# Mutating a nanobody against plasmid stabilization protein

Target, plasmid stabilization protein: MKIRYSKTALKFLNKLDKKSVSRIVSGIEGLTQKPPVGDIKVMQGLQDGTMRLRVGGWRVIYRYTEENKLEVLLVLEIGNRGDIYK

Starting nanobody, numbered sequentially along the chain: QVQLVESGGGMVQPGGSLRLSCAASGFTFSDYWMSWVRRAPGKGPEWVSVILFSEISMSYADSVEGRFTISRDNAKNTLYLQMNSLKPEDTALYYCARNKGYSGFIDFDYWGQGTQVTVSS

Predicted structure:
Amino acid sequence: MKIRYSKTALKFLNKLDKKSVSRIVSGIEGLTQKPPVGDIKVMQGLQDGTMRLRVGGWRVIYRYTEENKLEVLLVLEIGNRGDIYK
Amino acid sequence: QVQLVESGGGMVQPGGSLRLSCAASGFTFSDYWMSWVRRAPGKGPEWVSVILFSEISMSYADSVEGRFTISRDNAKNTLYLQMNSLKPEDTALYYCARNKGYSGFIDFDYWGQGTQVTVSS
């Protein structure tokens, strides 16, 4: 399963130090396992299967999608835990 | 010293395909994010795609999403770009670039010489 990062997610990672980026990306890659590994919640009130992964003080907003009949993990947004939960 | 050598460019008709390669040496390839950047005639650099240090994590510019596929082979120290459904606006000099630190798509510390891609009838 491949992982695609949105430009918004990449812009957030650009602000972080190397250790934090490595930890977040490693946590996201755990979502490609079967079963997925991580502290995972479904986002309430969303209709498109959007999910949330917690990695330390960070939150990752993501969903699974399909490209050319292959499953793809789409990372929509990465941020501080408080900042993402509006 | 760090070396990045692109290959696989050429002339192709609209709708055609090309596969670019970048041979990397002089550094631990798997420790770095790698990007493709292109420069069309008379224009500044345009980021095309990035692949993180694994073979499964990547991102694309909107203009190439769904048509281009970035990949890497960490065992061969090689970066790839599969370009499908090519358009005249994809005509550019394509550079392999090493991302500086963990910057996503705008900070690069080493570049190759580039390989020319020309899309015309």

All structures and changes in binding described here are computed predictions, not measurements.

## CDR2, CDR3 and the target surface around Y5 and L10

Problem: What does S59M, in the binder's CDR2, do to the starting design?

Solution: Predicted binding is weaker, and the starting design remains the current lead. Binder S59 hydrogen bonds to the backbone of target Y5 and rests against target L10. Methionine is longer and has no hydroxyl, so it probably cannot fill this role, although the mutant cannot be placed reliably on the target.

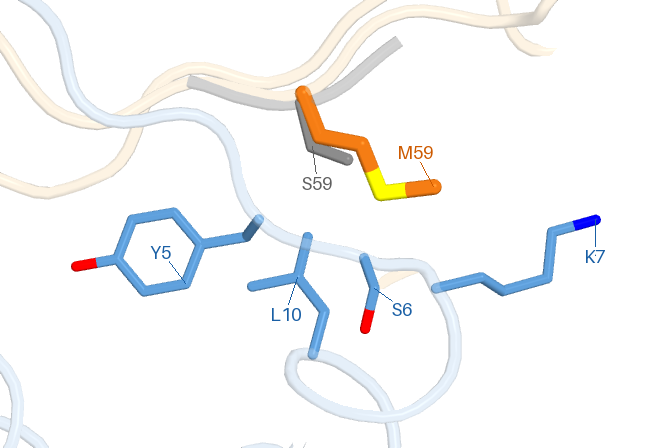
S59M, with the old side chain in gray, the new one in orange and target Y5, S6, K7 and L10 in blue. Here and below, any dashes link polar atoms that lie close in one sampled model; the text counts only contacts that most of the models share.

Problem: What happens when G104E puts an acidic side chain into CDR3?

Solution: The mutant scores below the current lead and is dropped. The backbone of binder G104 hydrogen bonds to target N14, whereas glutamate only grazes that residue. Neighboring binder F105 also loses its contact with target L10, so the charged side chain seems to disturb the loop while offering little in return.

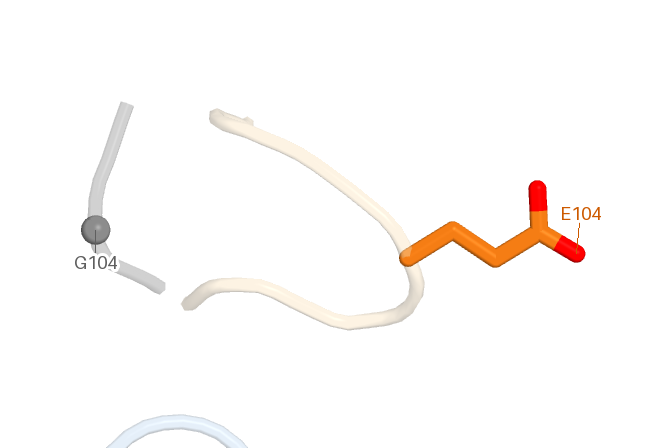
G104E, with the old binder laid onto the new pose.

Problem: How does the complex respond to a larger side chain in CDR2, L52W?

Solution: The mutation is predicted to destabilize it greatly, so leucine stays. Binder L52 lies against target Y5, on a strand, and target V25, on a helix. Tryptophan yields no dependable model of the complex, plausibly because its double ring is too large for the space between them.

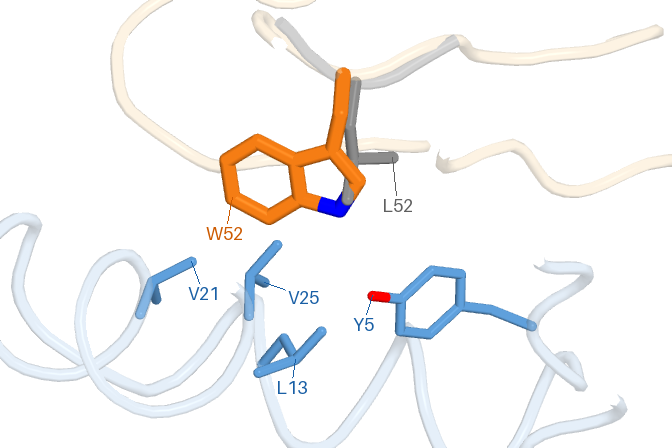
L52W with target Y5, L13, V21 and V25.

Problem: What comes of adding a positive charge to CDR2 with S57R?

Solution: Predicted binding is far weaker, and the current lead is unchanged. Binder S57 sits against target Y5 and hydrogen bonds to target Y5 and E29. Arginine could in principle pair with the glutamate, but no convincing bound arrangement emerges. The site probably has room only for a short polar group.

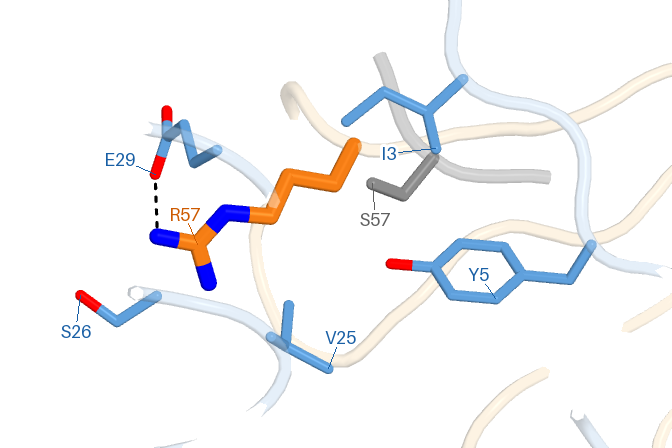
S57R with target I3, Y5, V25, S26 and E29.

Problem: What is the effect of F105M, which trades a CDR3 ring for a flexible chain?

Solution: It scores about level with the current lead and is not adopted. Binder F105 touches target L10 and K11, while methionine touches target K7 and K11. The hydrocarbon stems of lysines offer nonpolar surface, so one hydrophobic contact along this helix appears to substitute for another.

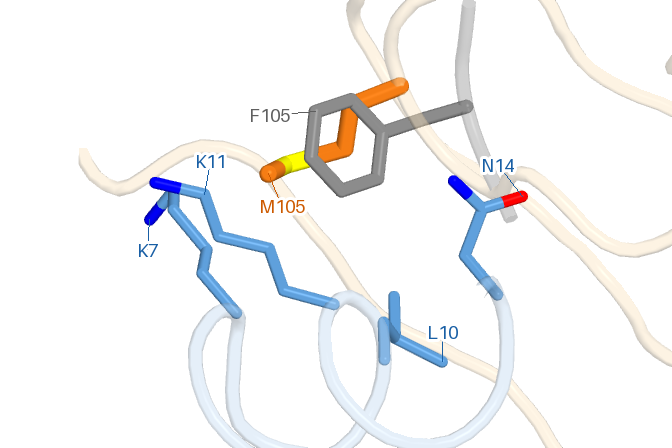
F105M with target K7, L10, K11 and N14.

## CDR2 along the target helix bearing V25 and E29

Problem: How does enlarging an aromatic residue in CDR2, F53W, affect the design?

Solution: Predicted binding is stronger, and this mutant becomes the current lead. Binder F53 has no consistent contact with the target, but tryptophan reaches target S22 and V25. Its larger ring probably covers helix surface that phenylalanine leaves exposed. Elsewhere, binder E65 no longer sits close to the like charge of target E67.

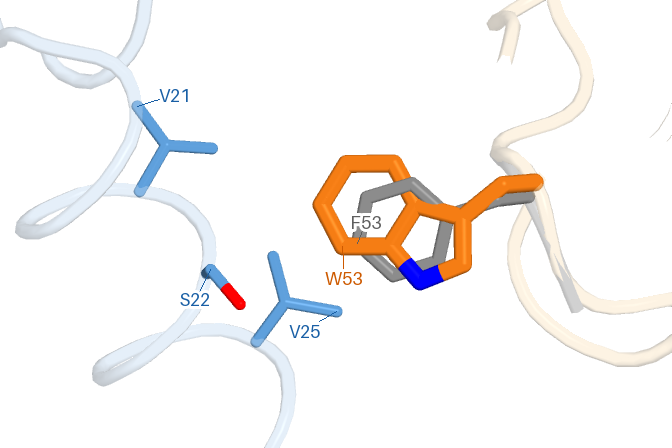
F53W with target V21, S22 and V25.

Problem: With binder W53 in place, what does I56Y do in CDR2?

Solution: This step scores below the current lead, so isoleucine stays. Binder I56 pairs its backbone with that of target I3 and leans on target E29. Tyrosine keeps the backbone hydrogen bond but loses the E29 contact, and binder S57 loses its hydrogen bond to the same glutamate. Isoleucine may help hold target E29 where the serine can reach it.

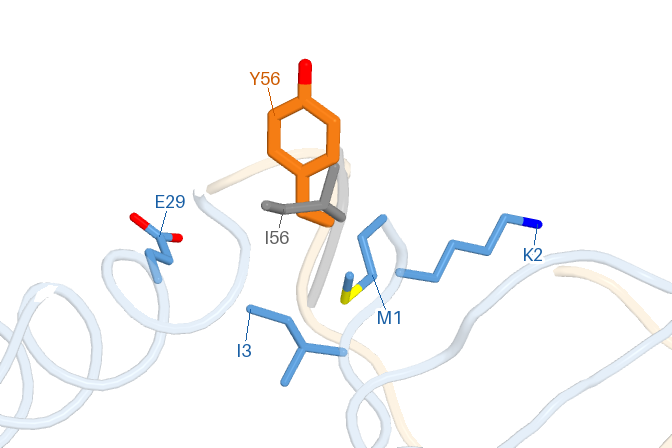
I56Y with target M1, K2, I3 and E29.

Problem: What if L52Q puts a polar side chain of similar size in place of the CDR2 leucine?

Solution: A large destabilization of the complex is predicted, and the mutation is discarded. Leucine contacts target Y5 and V25, whereas the glutamine mutant has no trustworthy placement. Burying an amide without hydrogen-bond partners is costly, which suggests that this site needs nonpolar character as well as a suitable size.

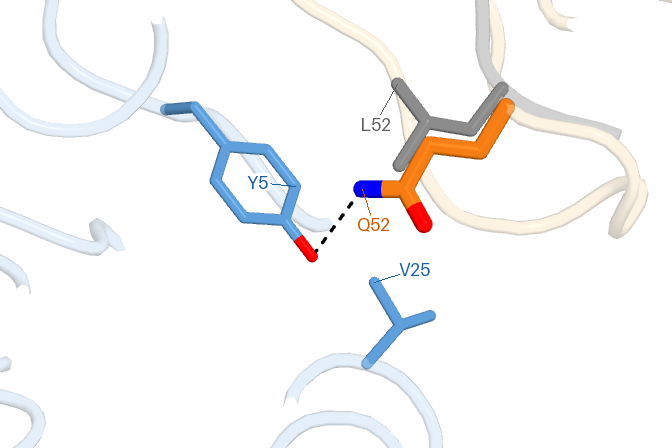
L52Q with target Y5 and V25.

## The binder loops facing target N14 and Y5

Problem: How does a branched hydrophobic residue fare in CDR3, as G104I?

Solution: Predicted binding is essentially unchanged, and the current lead keeps glycine. The backbone hydrogen bond to target N14 gives way to a contact between isoleucine and target L10, while binder E65 again approaches target E67. The new nonpolar contact may roughly repay what is lost.

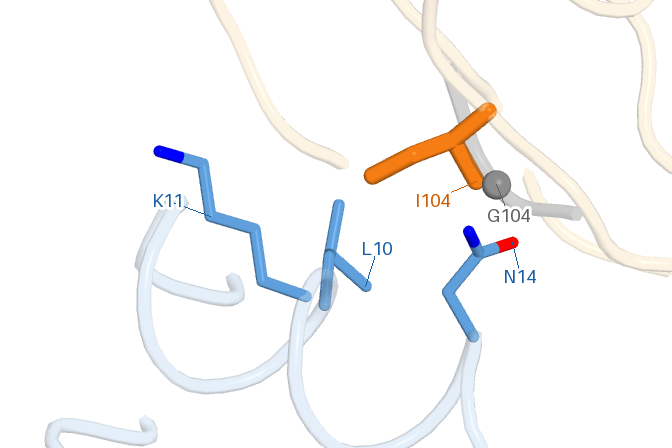
G104I with target L10, K11 and N14.

Problem: What does L52M, an unbranched nonpolar replacement, do in CDR2?

Solution: The mutant scores about the same as the current lead and is not carried forward. Methionine lies against target Y5 and V25 just as leucine does. Being hydrophobic, flexible and close to leucine in volume, it can presumably fill the same space.

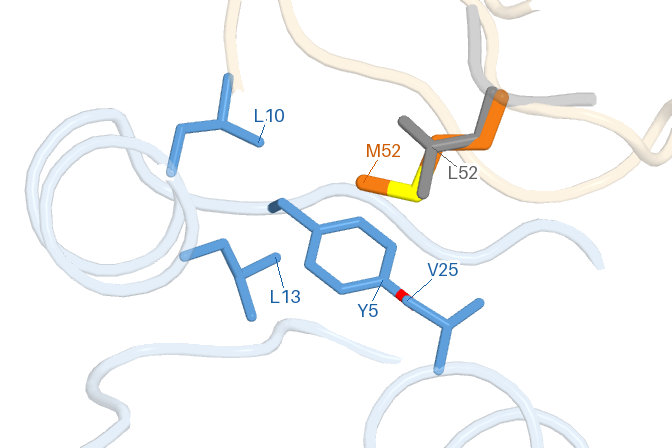
L52M with target Y5, L10, L13 and V25.

Problem: What follows when G104L places leucine in CDR3?

Solution: The complex is predicted to be about as stable as before, so glycine stays. Like isoleucine, leucine exchanges the backbone hydrogen bond to target N14 for contact with target L10. Glutamate loses that bond without gaining the contact, which may be why it alone scores lower at this position.

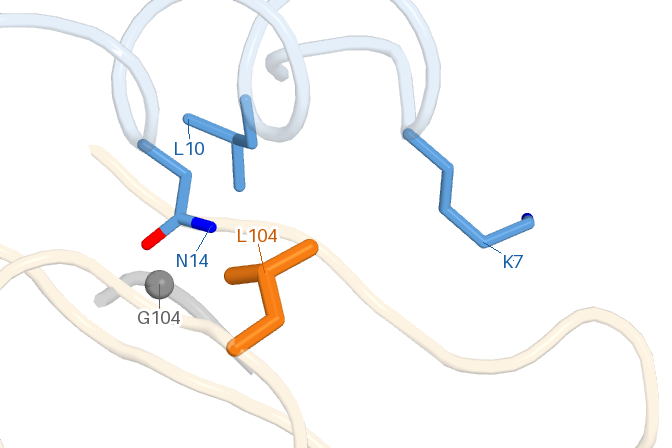
G104L with target K7, L10 and N14.

Problem: How does the design take an aromatic ring in CDR2, through S57W?

Solution: It scores far below the current lead, and serine is retained. Binder S57 hydrogen bonds to target Y5 and E29, but with tryptophan the binder cannot be positioned with any certainty. Arginine and tryptophan differ in charge yet fare alike, pointing to bulk and the missing hydroxyl as likely causes.

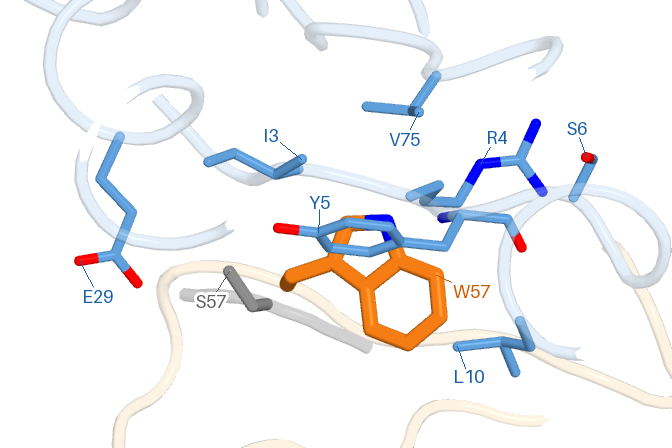
S57W laid onto the earlier design's pose, with target I3, R4, Y5, S6, L10, E29 and V75.

## CDR2 beside the target's N-terminal strand

Problem: What changes with I56T, which keeps a branched side chain but makes it smaller and polar?

Solution: Predicted binding weakens, and the current lead stands. Threonine preserves the backbone hydrogen bond to target I3 but gives up isoleucine's contact with target E29. As with tyrosine, the bond between binder S57 and target E29 disappears too. A new contact between binder F105 and target N14 apparently does not compensate.

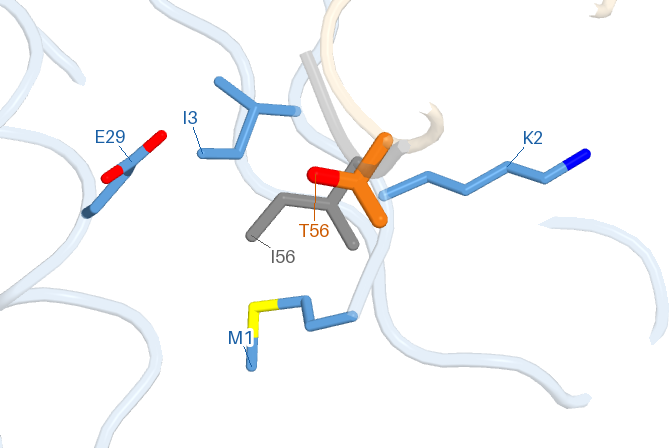
I56T with target M1, K2, I3 and E29.

Problem: What does the bulkier side chain of M58W bring to CDR2?

Solution: It is predicted to destabilize the complex and is set aside. Binder M58 touches target K2 and forms backbone hydrogen bonds with target I3 and Y5, as adjacent strands do in a sheet. Tryptophan keeps all of this and adds target R4, while binder S59 loses target L10 and binder E65 nears target E67. These mixed changes do not clearly explain the result.

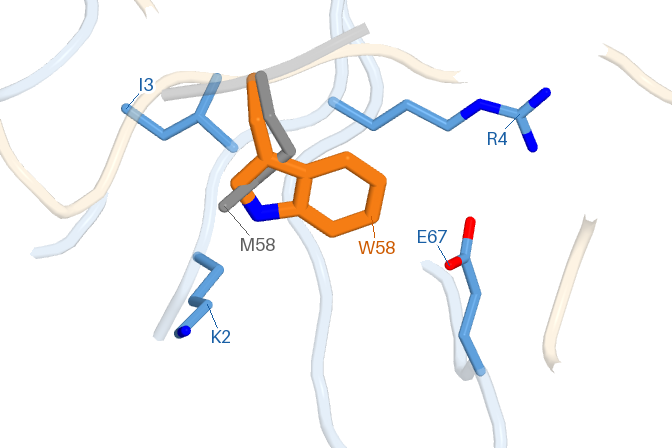
M58W with target K2, I3, R4 and E67.

Problem: And what does proline do at the same position, as M58P?

Solution: Predicted binding is much weaker, so methionine stays. No reliable bound structure is found for this mutant. Proline lacks the backbone amide hydrogen and restricts the shape of the chain, so it probably breaks the pairing that binder M58 makes with target I3 and Y5.

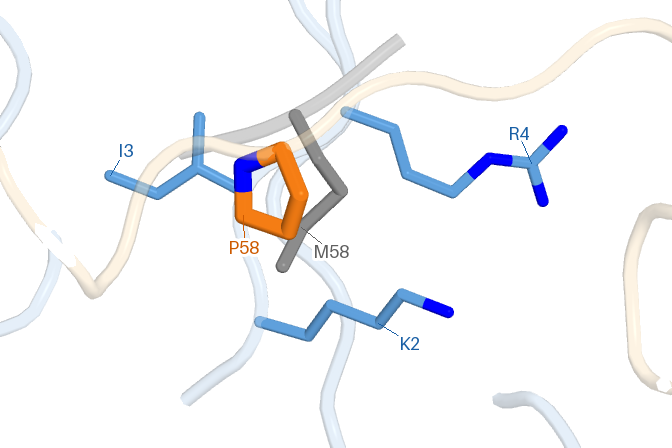
M58P with target K2, I3 and R4.

Problem: What is the result of shortening the CDR2 leucine with L52V?

Solution: This step scores far below the current lead and is rejected. Where leucine meets target Y5 and V25, valine leaves the binder's placement uncertain. It is still hydrophobic, but it is shorter and branches nearer the backbone, so it may be unable to span a gap that leucine and methionine bridge.

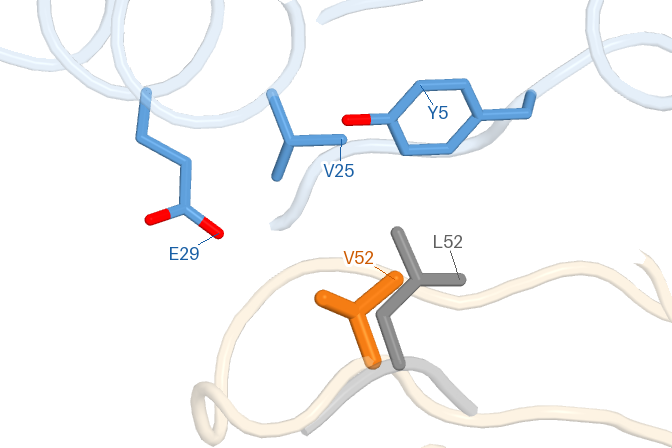
L52V with target Y5, V25 and E29.

Problem: How does one added methyl group, in S59T, affect the interface?

Solution: The mutation is predicted to destabilize the complex, and serine remains. In the current lead, binder S59 hydrogen bonds to the backbone of target Y5 and nestles against target Y5 and L10. Threonine keeps the bond and the L10 contact but loses the close fit against Y5. Together with S59M, this suggests that there is little spare room here.

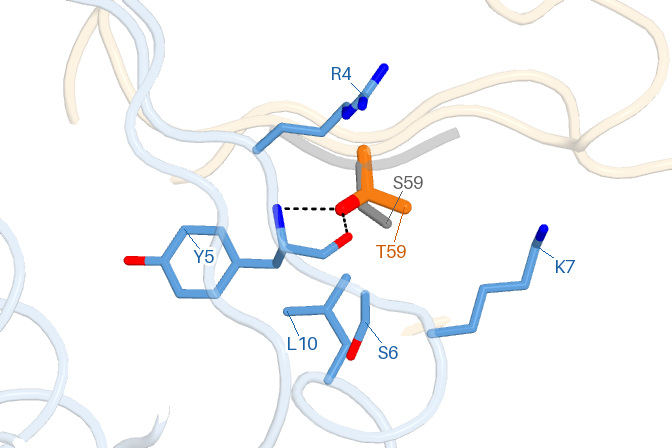
S59T with target R4, Y5, S6, K7 and L10.

Problem: What happens when E55D shortens an acidic side chain in CDR2?

Solution: The mutant scores above the current lead and takes its place. Binder E55 makes no lasting contact with the target, whereas aspartate forms a salt bridge with target K2 and also hydrogen bonds to it through the backbone. Since the charge is unchanged, the gain probably comes from where the shorter chain holds it. This seems to outweigh binder S59 losing target L10 and binder E65 moving close to target E67.

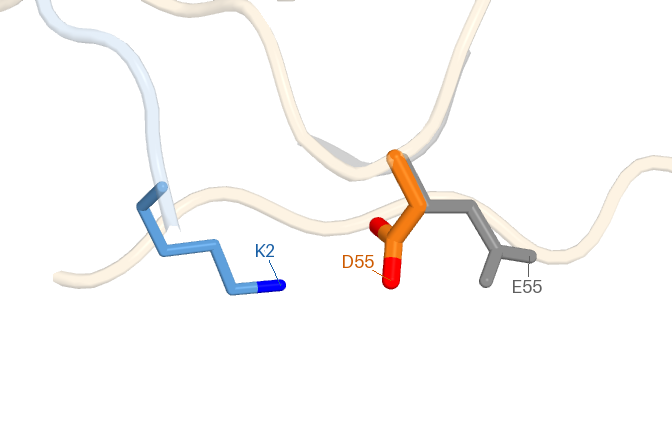
E55D with target K2.

Problem: With binder W53 and D55 in place, what does I56H do?

Solution: Predicted binding is far weaker, and isoleucine is kept. Histidine retains the backbone hydrogen bond to target I3 but loses the packing against target I3 and E29. Binder S54 and S57 lose their hydrogen bonds to target E29, and S57 also loses its bond to target Y5. Binder M58 and Y60 gain contact with target R4, and binder S59 with target L10, but these apparently cannot replace the polar network.

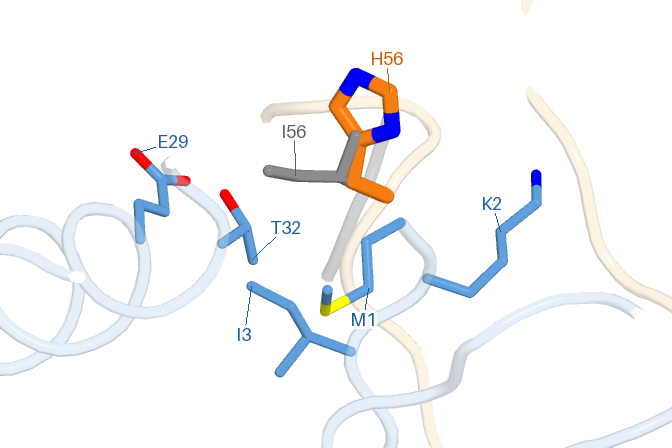
I56H with target M1, K2, I3, E29 and T32.

## The interface as a whole

The best design overall carries F53W and E55D: QVQLVESGGGMVQPGGSLRLSCAASGFTFSDYWMSWVRRAPGKGPEWVSVILWSDISMSYADSVEGRFTISRDNAKNTLYLQMNSLKPEDTALYYCARNKGYSGFIDFDYWGQGTQVTVSS

It scores far above the starting design, and its interface is predicted with moderate confidence.

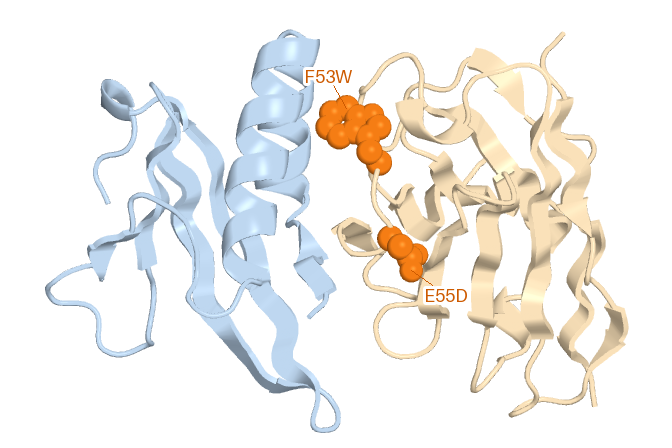
The whole final complex, with the target in pale blue, the binder in pale orange and the side chains changed by F53W and E55D as orange spheres.

The predictions favor a binder whose CDR2 pairs with the target's N-terminal strand while covering the nearby helix. Binder I56 and M58 supply backbone hydrogen bonds to that strand, and isoleucine also appears to support the bonds from binder S54 and S57 to target E29. Binder position 52 suits leucine or methionine, nonpolar and long enough to reach target Y5 and V25, while positions 57 and 59 suit serine. Beside this core, the models prefer tryptophan at binder position 53, against target V21, S22 and V25, and aspartate at binder position 55, paired with target K2.

Binder W33 and Y102 add aromatic contacts, and binder D62 and E65 form salt bridges with target K7 and R4 respectively, though no step tests these positions. CDR3 accepts isoleucine or leucine at 104 and methionine at 105 without a predicted gain. On the binder, the predictions argue against larger residues at 57 and 59, a bulky, short or polar residue at 52, a ring or a small polar residue at 56, proline or tryptophan at 58, and glutamate at 104.